Interviewer: What is the target?

Designer: A nucleotidyltransferase domain-containing protein from Olsenella sp. YH-ols2217, possibly just one domain of it. The binder is a nanobody.

Interviewer: The target sequence is: MVLTIDRITQAVHSACRGRPVSAAFLFGSYARGEATAESDVDLRIECTGCYRFSDVLDIQEALERELGLSVDVLSKPKRLMAPEFRAALDRDERLICVTQ

The starting nanobody is: QVQLQESGGGLVQAGGSLRLSCAASGGTRSRKYMAWFRQAPGKAREFAAGISWAYGDIDYEDSVKGRFTISRDNAKNTMYLQMNSLKPEDTAVYYCAASRRQVATFPYLESGYDYWGKGTQVTVSS

Structure prediction before any mutation:
């Protein structure tokens, strides 16, 4: 089953509400319009300075439960990622959620 | 269920090298991040190196950076740890670990890993 970006965006907004997340980006095959029934949903979140590992786990579990698909949630700061992977994100990622 | 089996441990002289292997079963969704931990006698188990399987992004603990190289062979479902310039302080049981989640921000937290190997002994003589 291939989800729409609108459906993913609604689920991400819900899952991040009330958590220390400032932004969420879709990347990978969904962001490129190349998703298949076998594709994971790939997300990168930007977190505020007080977030915990449990926030990342809770977001991932909530999304997997709601969407019925495997979800990767990446929280590593982009500046710390390998240059080639960072370049791929810069090229492909799509902002889908901003919180205050 | 993922099964992890380490190999390549043994006795080596200081300054020498060893290459550890971790053969993994199960699909890539069960091992999205894989890591080597080590436990020296009388000490807590500590993160040494990790790799994001799909993305190839790598993390090292400072004490091994520059001496250890983590890698993966996707076709063989195997992670490797090349250990060079070994010191007696590197003596430990080395564990392979895998997580169903991308734990790269918190790779040192053992609670982030769902599957563990039985470990392989590395002994570095002075």
């Amino acid at each position: 089953m291939v989800l729409t970006i609108d459906r993913i965006t609604q689920a991400v907004h819900s899952a991040c509400r009330g958590r220390p997340v400032s932004a969420a980006f879709l990347f990978g095959s969904y962001a490129r319009g190349e998703a298949t029934a076998e594709s994971d949903v790939d997300l990168r979140i930007e977190c505020t300075g007080c977030y915990r590992f449990s926030d990342v786990l809770d977001i991932q579990e909530a999304l997997e439960r709601e969407l019925g698909l495997s979800v990767d949630v990446l929280s590593k700061p982009k500046r710390l990622m390998a240059p080639e992977f960072r370049a791929a994100l810069d090229r492909d990622e799509r902002l889908i959620c901003v919180t205050q | 269920q993922v099964q992890l089996q380490e190999s390549g441990g043994g006795l080596v002289q200081a300054g020498g090298s060893l290459r550890l292997s971790c053969a993994a079963s199960g699909g890539t969704r069960s091992r999205k991040y894989m890591a080597w931990f080590r436990q020296a006698p009388g000490k807590a188990r500590e993160f040494a190196a990790g790799i994001s399987w799909a993305y190839g992004d790598i993390d090292y603990e400072d004490s091994v950076k520059g001496r250890f190289t983590i890698s993966r062979d996707n076709a063989k479902n195997t992670m490797y740890l090349q250990m060079n310039s070994l010191k007696p302080e590197d003596t430990a049981v080395y564990y392979c670990a895998a997580s169903r989640r991308q734990v790269a921000t918190f790779p040192y937290l053992e609670s982030g890993y769902d599957y563990w190997g039985k470990g392989t002994q590395v002994t570095v003589s002075s």

Numbering runs sequentially along each chain, not by an antibody scheme. What does the site look like?

Designer: It spans helices, strands and loops. The target's acidic Asp40, Asp42 and Asp72 face the binder's CDR1 and CDR2, while its Lys76 pairs with CDR2 aspartates. CDR3 lies against the target's Tyr51, Phe53 and Leu57. Nothing here is measured: all structures and effects on binding are a model's predictions.

Interviewer: The first design swaps Lys32→Arg + Asp57→Arg in the binder. What happens?

Designer: Computed binding goes down sharply, and no reliable pose emerges. In CDR1, Lys32 forms salt bridges with the target's Asp40 and Asp72; in CDR2, Asp57 forms one with its Lys76. Arginine keeps the first charge but reverses the second, so repulsion from Lys76 is plausible, though neither swap is tested alone.

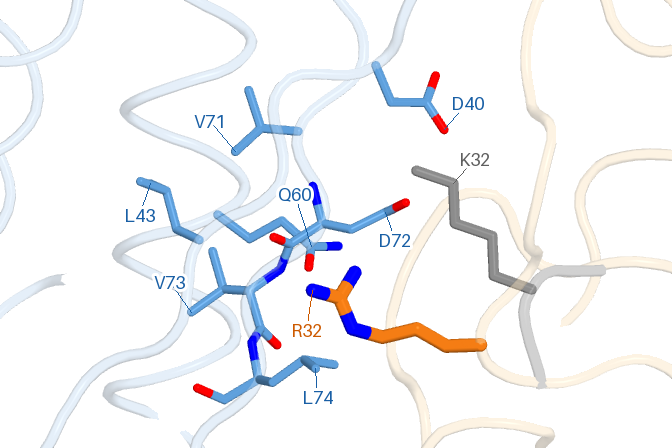
Binder Lys32→Arg near target Asp40 and Asp72, with the old side chain gray, the new one orange and target residues blue. Throughout, dashed lines are the polar contacts of just the one model drawn; some don't hold up in repeat predictions, and the text doesn't count them.

Interviewer: How about Tyr55→Val?

Designer: Computed binding goes down, with no dependable placement. This CDR2 tyrosine rests against the target's Phe27, Leu74 and Phe85 and hydrogen-bonds to its Asp42 and Asp72. Valine is still hydrophobic, but probably too short to fill that space, and it has no hydroxyl.

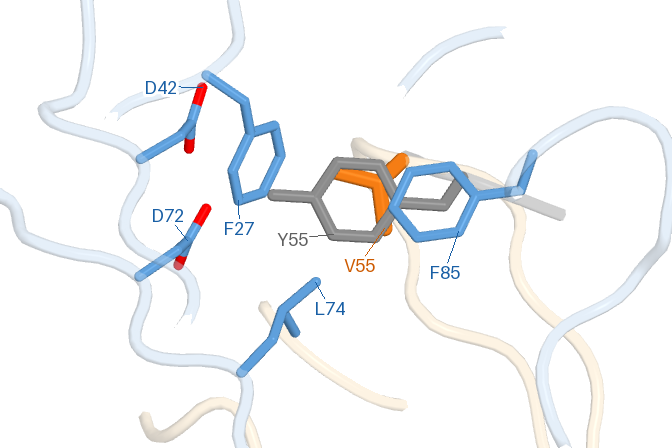
Binder Tyr55→Val among target Phe27, Asp42, Asp72, Leu74 and Phe85.

Interviewer: And Lys32→His + Tyr55→Phe?

Designer: The pair sends computed binding down and leaves the pose uncertain. Phenylalanine keeps the ring but lacks the hydroxyl that bonds to the target's aspartates. Histidine is shorter than lysine and mostly neutral, so likely a poorer salt-bridge partner. Either could be responsible.

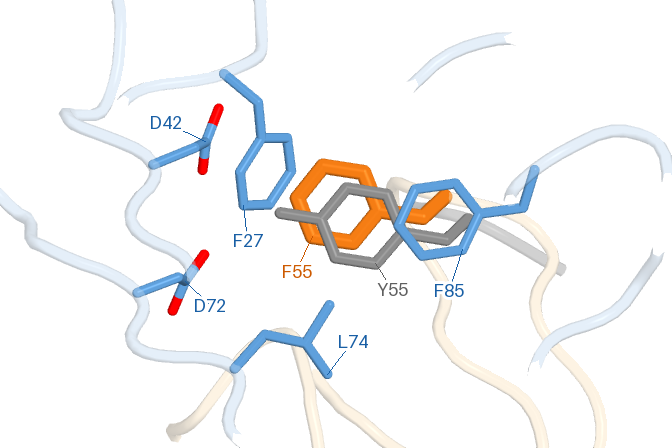
Binder Tyr55→Phe with target Phe27, Asp42, Asp72, Leu74 and Phe85.

Interviewer: What does Thr105→Tyr do?

Designer: Computed binding goes up, and this design becomes the baseline. In CDR3, threonine hydrogen-bonds to the target's Ser75 and the backbone of its Lys76. Tyrosine gives up those bonds to lie against the target's Tyr51, Lys76, Pro77 and Leu80. Covering that largely nonpolar surface seems to be worth more.

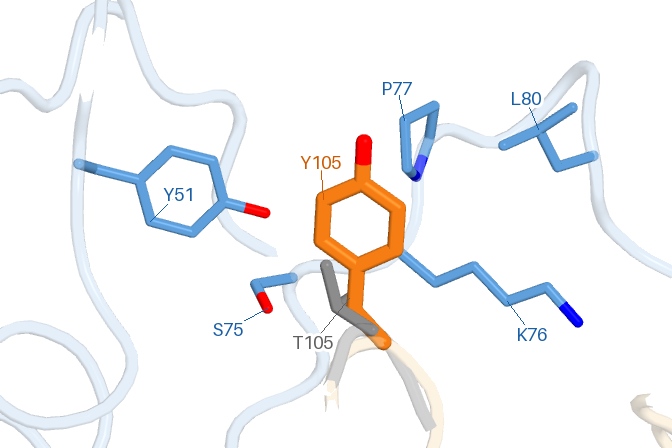
Binder Thr105→Tyr beside target Tyr51, Ser75, Lys76, Pro77 and Leu80.

Interviewer: From there, Tyr105→Thr + Phe106→Tyr?

Designer: Computed binding goes down a long way, without a trustworthy pose. The first swap undoes the previous gain. But the starting design does dock with Thr105, which casts suspicion on the second. The binder's Phe106 nestles against the target's Tyr51, Arg52 and Phe53, where an added hydroxyl may lack room or a partner.

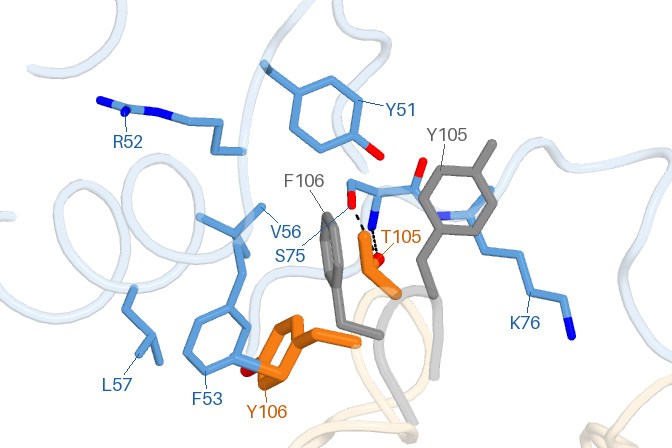
Binder Tyr105→Thr + Phe106→Tyr near target Tyr51, Arg52, Phe53, Ser75 and Lys76.

Interviewer: What about Ile58→Thr + Asp114→Asn?

Designer: Up goes computed binding, and both swaps join the baseline. In CDR2, Ile58 only grazes the target's Lys76, whereas Thr58 hydrogen-bonds to it through the binder's backbone. Position 114, in CDR3, has no lasting target contact either way. The new bond may help, as might shedding a negative charge when the site has acidic patches, but the two can't be separated.

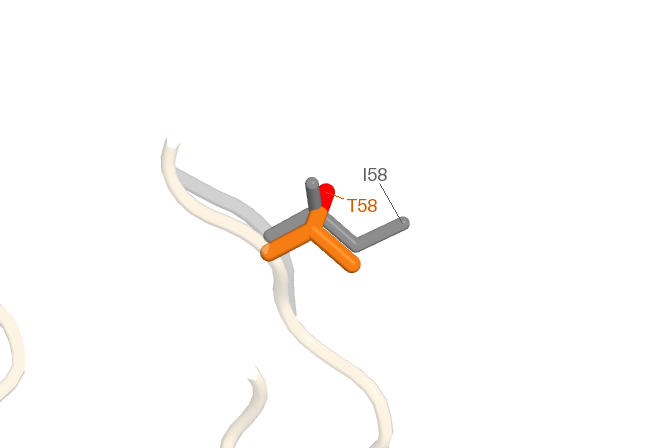
Binder Ile58→Thr, with no target residue near enough to be drawn.

Interviewer: How does Asp57→Glu + Arg101→Lys fare?

Designer: Computed binding goes down, so the baseline stands. Glu57 keeps the aspartate's contacts with the target's Lys76, Met81, Ala82 and Phe85. In CDR3, Arg101 now bridges to the target's Glu61 and Glu64; lysine keeps only Glu61, while still touching Leu57 and Gln60. The binder's Lys32 picks up target Glu64 and the Val71 backbone, but its Thr58 loses the bond to Lys76. Preserving charge is apparently not enough; side-chain length and shape may matter too.

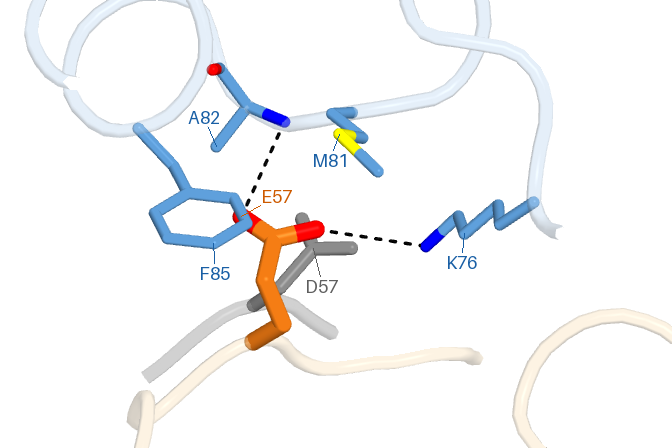
Binder Asp57→Glu beside target Lys76, Met81, Ala82 and Phe85.

Interviewer: Suppose the swaps are Tyr55→Arg + Asp57→Val.

Designer: Then computed binding goes down steeply, and the binder finds no convincing position. Arginine could suit the target's aspartates, but it puts a charge where the tyrosine ring meets hydrophobic residues. Valine cannot keep the salt bridge to the target's Lys76. Both may contribute.

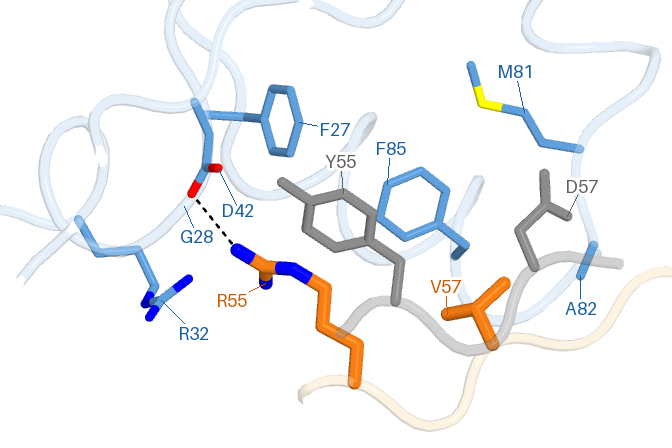
Binder Tyr55→Arg + Asp57→Val near target Phe27, Asp42, Met81, Ala82 and Phe85.

Interviewer: What comes of Gln102→Ser?

Designer: It takes computed binding down. This CDR3 glutamine lies against the target's Asp72 and Leu74. Serine hydrogen-bonds to Asp72 through both side chain and backbone, but no longer covers Leu74. The binder's Lys32 also loses its salt bridge to Asp72, and its Arg29 stops leaning on target Ser70. The new bonds seem not to repay those losses.

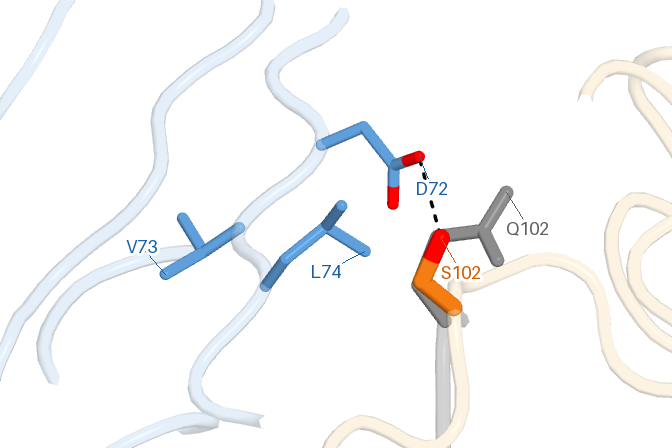
Binder Gln102→Ser next to target Asp72, Val73 and Leu74.

Interviewer: And Phe106→Trp + Gly112→Val, both in CDR3?

Designer: Computed binding holds about level, and neither is kept. Tryptophan retains the target's Tyr51, Arg52 and Phe53 and adds its Val56. Val112 settles against target Phe53, which glycine hardly reaches, but the binder's Leu109 loses that contact. The gains and loss may cancel.

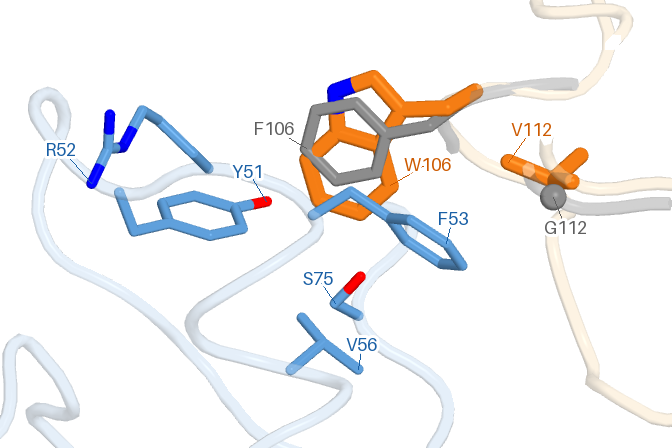
Binder Phe106→Trp + Gly112→Val with target Tyr51, Arg52, Phe53 and Val56.

Interviewer: What about Ala104→Ser + Gly112→Leu?

Designer: Computed binding goes up, making this the baseline. Leu112 sits against the target's Phe53, again as the binder's Leu109 lets go. Ser104, also in CDR3, only brushes the target's Lys76, where alanine made fuller contact, and the binder's Arg29 eases off target Ser70. Leucine may cover the aromatic ring well, but the contacts don't clearly explain the gain, and neither swap is isolated.

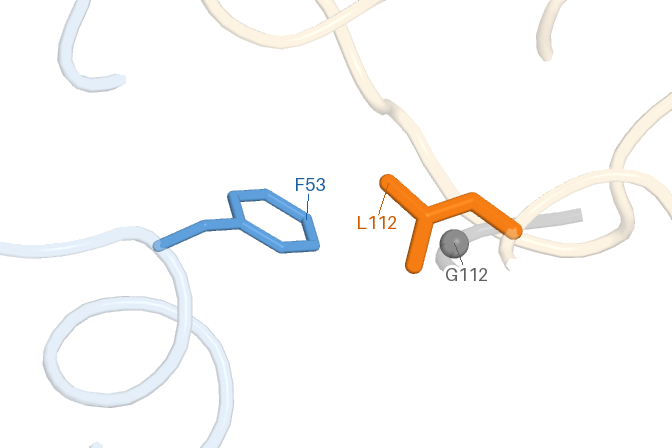
Binder Gly112→Leu beside target Phe53.

Interviewer: How does Ala54→Arg + Gln102→Ile compare?

Designer: Computed binding is essentially unchanged, so the baseline stays. In CDR2, Ala54 has no persistent contact, while arginine forms salt bridges with the target's Asp40, Asp42 and Asp72. Ile102 covers target Asp72 and Leu74 as glutamine does, and the binder's Ser104 moves against Lys76. The extra contacts bring no net benefit.

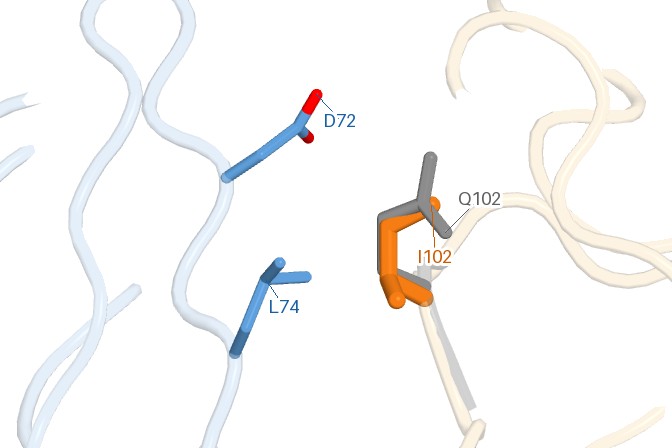
Binder Gln102→Ile against target Asp72 and Leu74.

Interviewer: And Tyr55→Arg + Ser104→Asn?

Designer: Computed binding goes down heavily, with no credible pose. Ser104 scarcely meets the target, so I suspect the loss of the binder's Tyr55, with its ring contacts and hydrogen bonds. That fits the other replacements there, though the bulkier asparagine could also interfere.

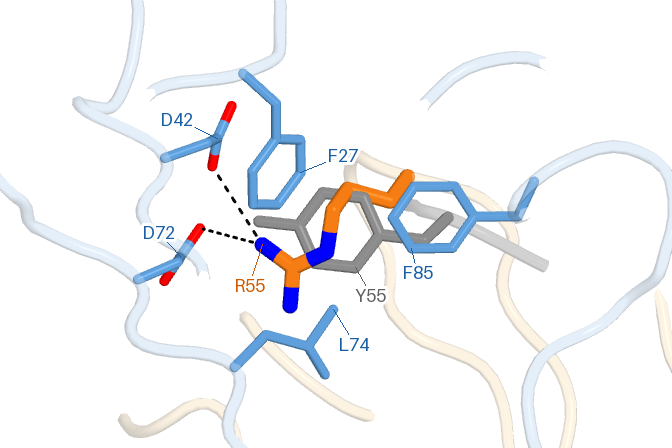
Binder Tyr55→Arg among target Phe27, Asp42, Asp72, Leu74 and Phe85.

Interviewer: What happens with Arg29→His + Asp59→Gly?

Designer: Computed binding goes far down, and the pose is unresolved. In CDR1, Arg29 bridges to the target's Asp40 and hydrogen-bonds to its Ser70 and Glu38 backbone. In CDR2, Asp59 pairs with target Lys76. Histidine lacks arginine's reach and steady charge, and glycine has no side chain, so two separate anchors are probably weakened together.

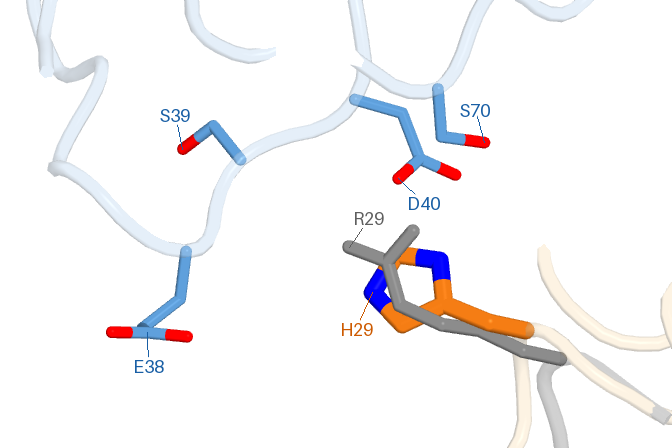
Binder Arg29→His near target Glu38, Ser39, Asp40 and Ser70.

Interviewer: How about Thr28→Glu + Ala54→Arg?

Designer: No real shift in computed binding, and the pair is left out. Position 28, in CDR1, makes no sustained target contact with either side chain. Arg54 again reaches the target's three aspartates.

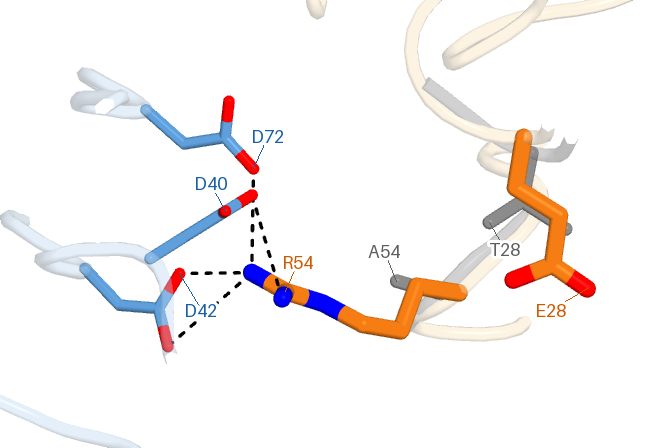
Binder Ala54→Arg + Thr28→Glu, with target Asp40, Asp42 and Asp72.

Interviewer: And Ala54→Arg alone?

Designer: Computed binding stays about where it is, so alanine remains. The same salt bridges form, perhaps only repaying the cost of stripping water from the charges, at aspartates the binder's Arg29, Lys32 and Tyr55 already engage. This also suggests that Ile102 and Glu28 are roughly neutral.

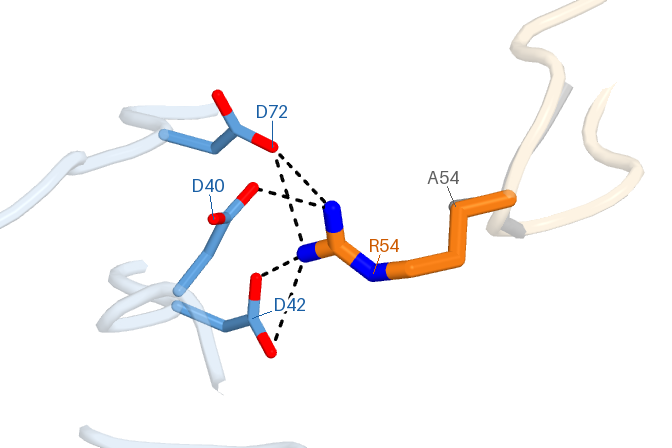
Binder Ala54→Arg facing target Asp40, Asp42 and Asp72.

Interviewer: What does Lys32→His + Asp57→Trp give?

Designer: Computed binding goes down markedly, and no pose can be trusted. Lys32 bonds to the target's Ser70 and Asp72, which histidine may not manage. Tryptophan removes the charge facing target Lys76 and may crowd its Met81 and Phe85. The cost can't be divided between them.

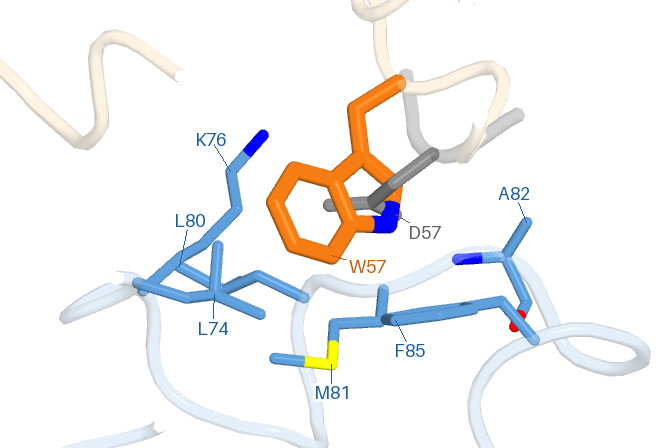
Binder Asp57→Trp near target Lys76, Met81, Ala82 and Phe85.

Interviewer: Which design comes out best overall?

Designer: The one carrying Ile58→Thr + Ala104→Ser + Thr105→Tyr + Gly112→Leu + Asp114→Asn. Its computed binding is far above the starting design's, though confidence in the predicted interface is only moderate.

Its sequence is: QVQLQESGGGLVQAGGSLRLSCAASGGTRSRKYMAWFRQAPGKAREFAAGISWAYGDTDYEDSVKGRFTISRDNAKNTMYLQMNSLKPEDTAVYYCAASRRQVSYFPYLESLYNYWGKGTQVTVSS

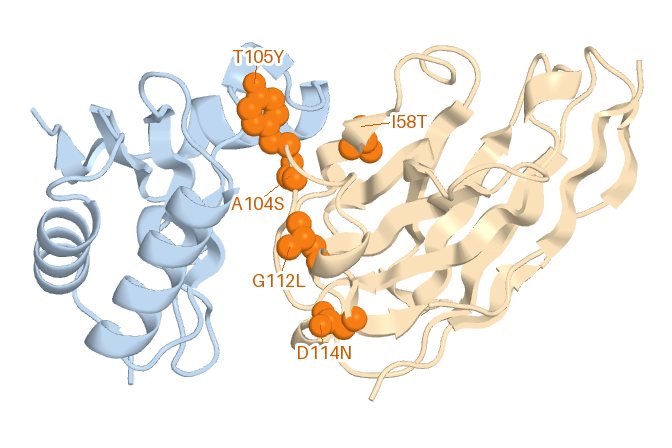
The whole final complex, with the target pale blue, the binder pale orange and side chains that differ from the start as orange spheres.

Interviewer: So what does this target want from a binder?

Designer: The predictions favor tyrosine at binder position 55, its ring on the hydrophobic patch and its hydroxyl toward the target's Asp42 and Asp72. They favor long, positive side chains at binder Arg29, Lys32 and Arg101, facing the target's acids, and aspartates at 57 and 59, facing its Lys76. Those charge preferences rest on paired swaps, so each is less certain.

In CDR3, they favor covering nonpolar surface: tyrosine at 105, the one gain traced to a single swap, phenylalanine or perhaps tryptophan at 106, and enough bulk at 102 to reach the target's Leu74. Leu112 on target Phe53 and Thr58 near Lys76 both belong to improved designs, but share the credit with their partner swaps.

They argue against replacing the binder's Tyr55, removing or reversing its paired charges, shrinking 102 to serine, and probably adding a hydroxyl at 106. Extra salt bridges to the already engaged aspartates bring no predicted gain.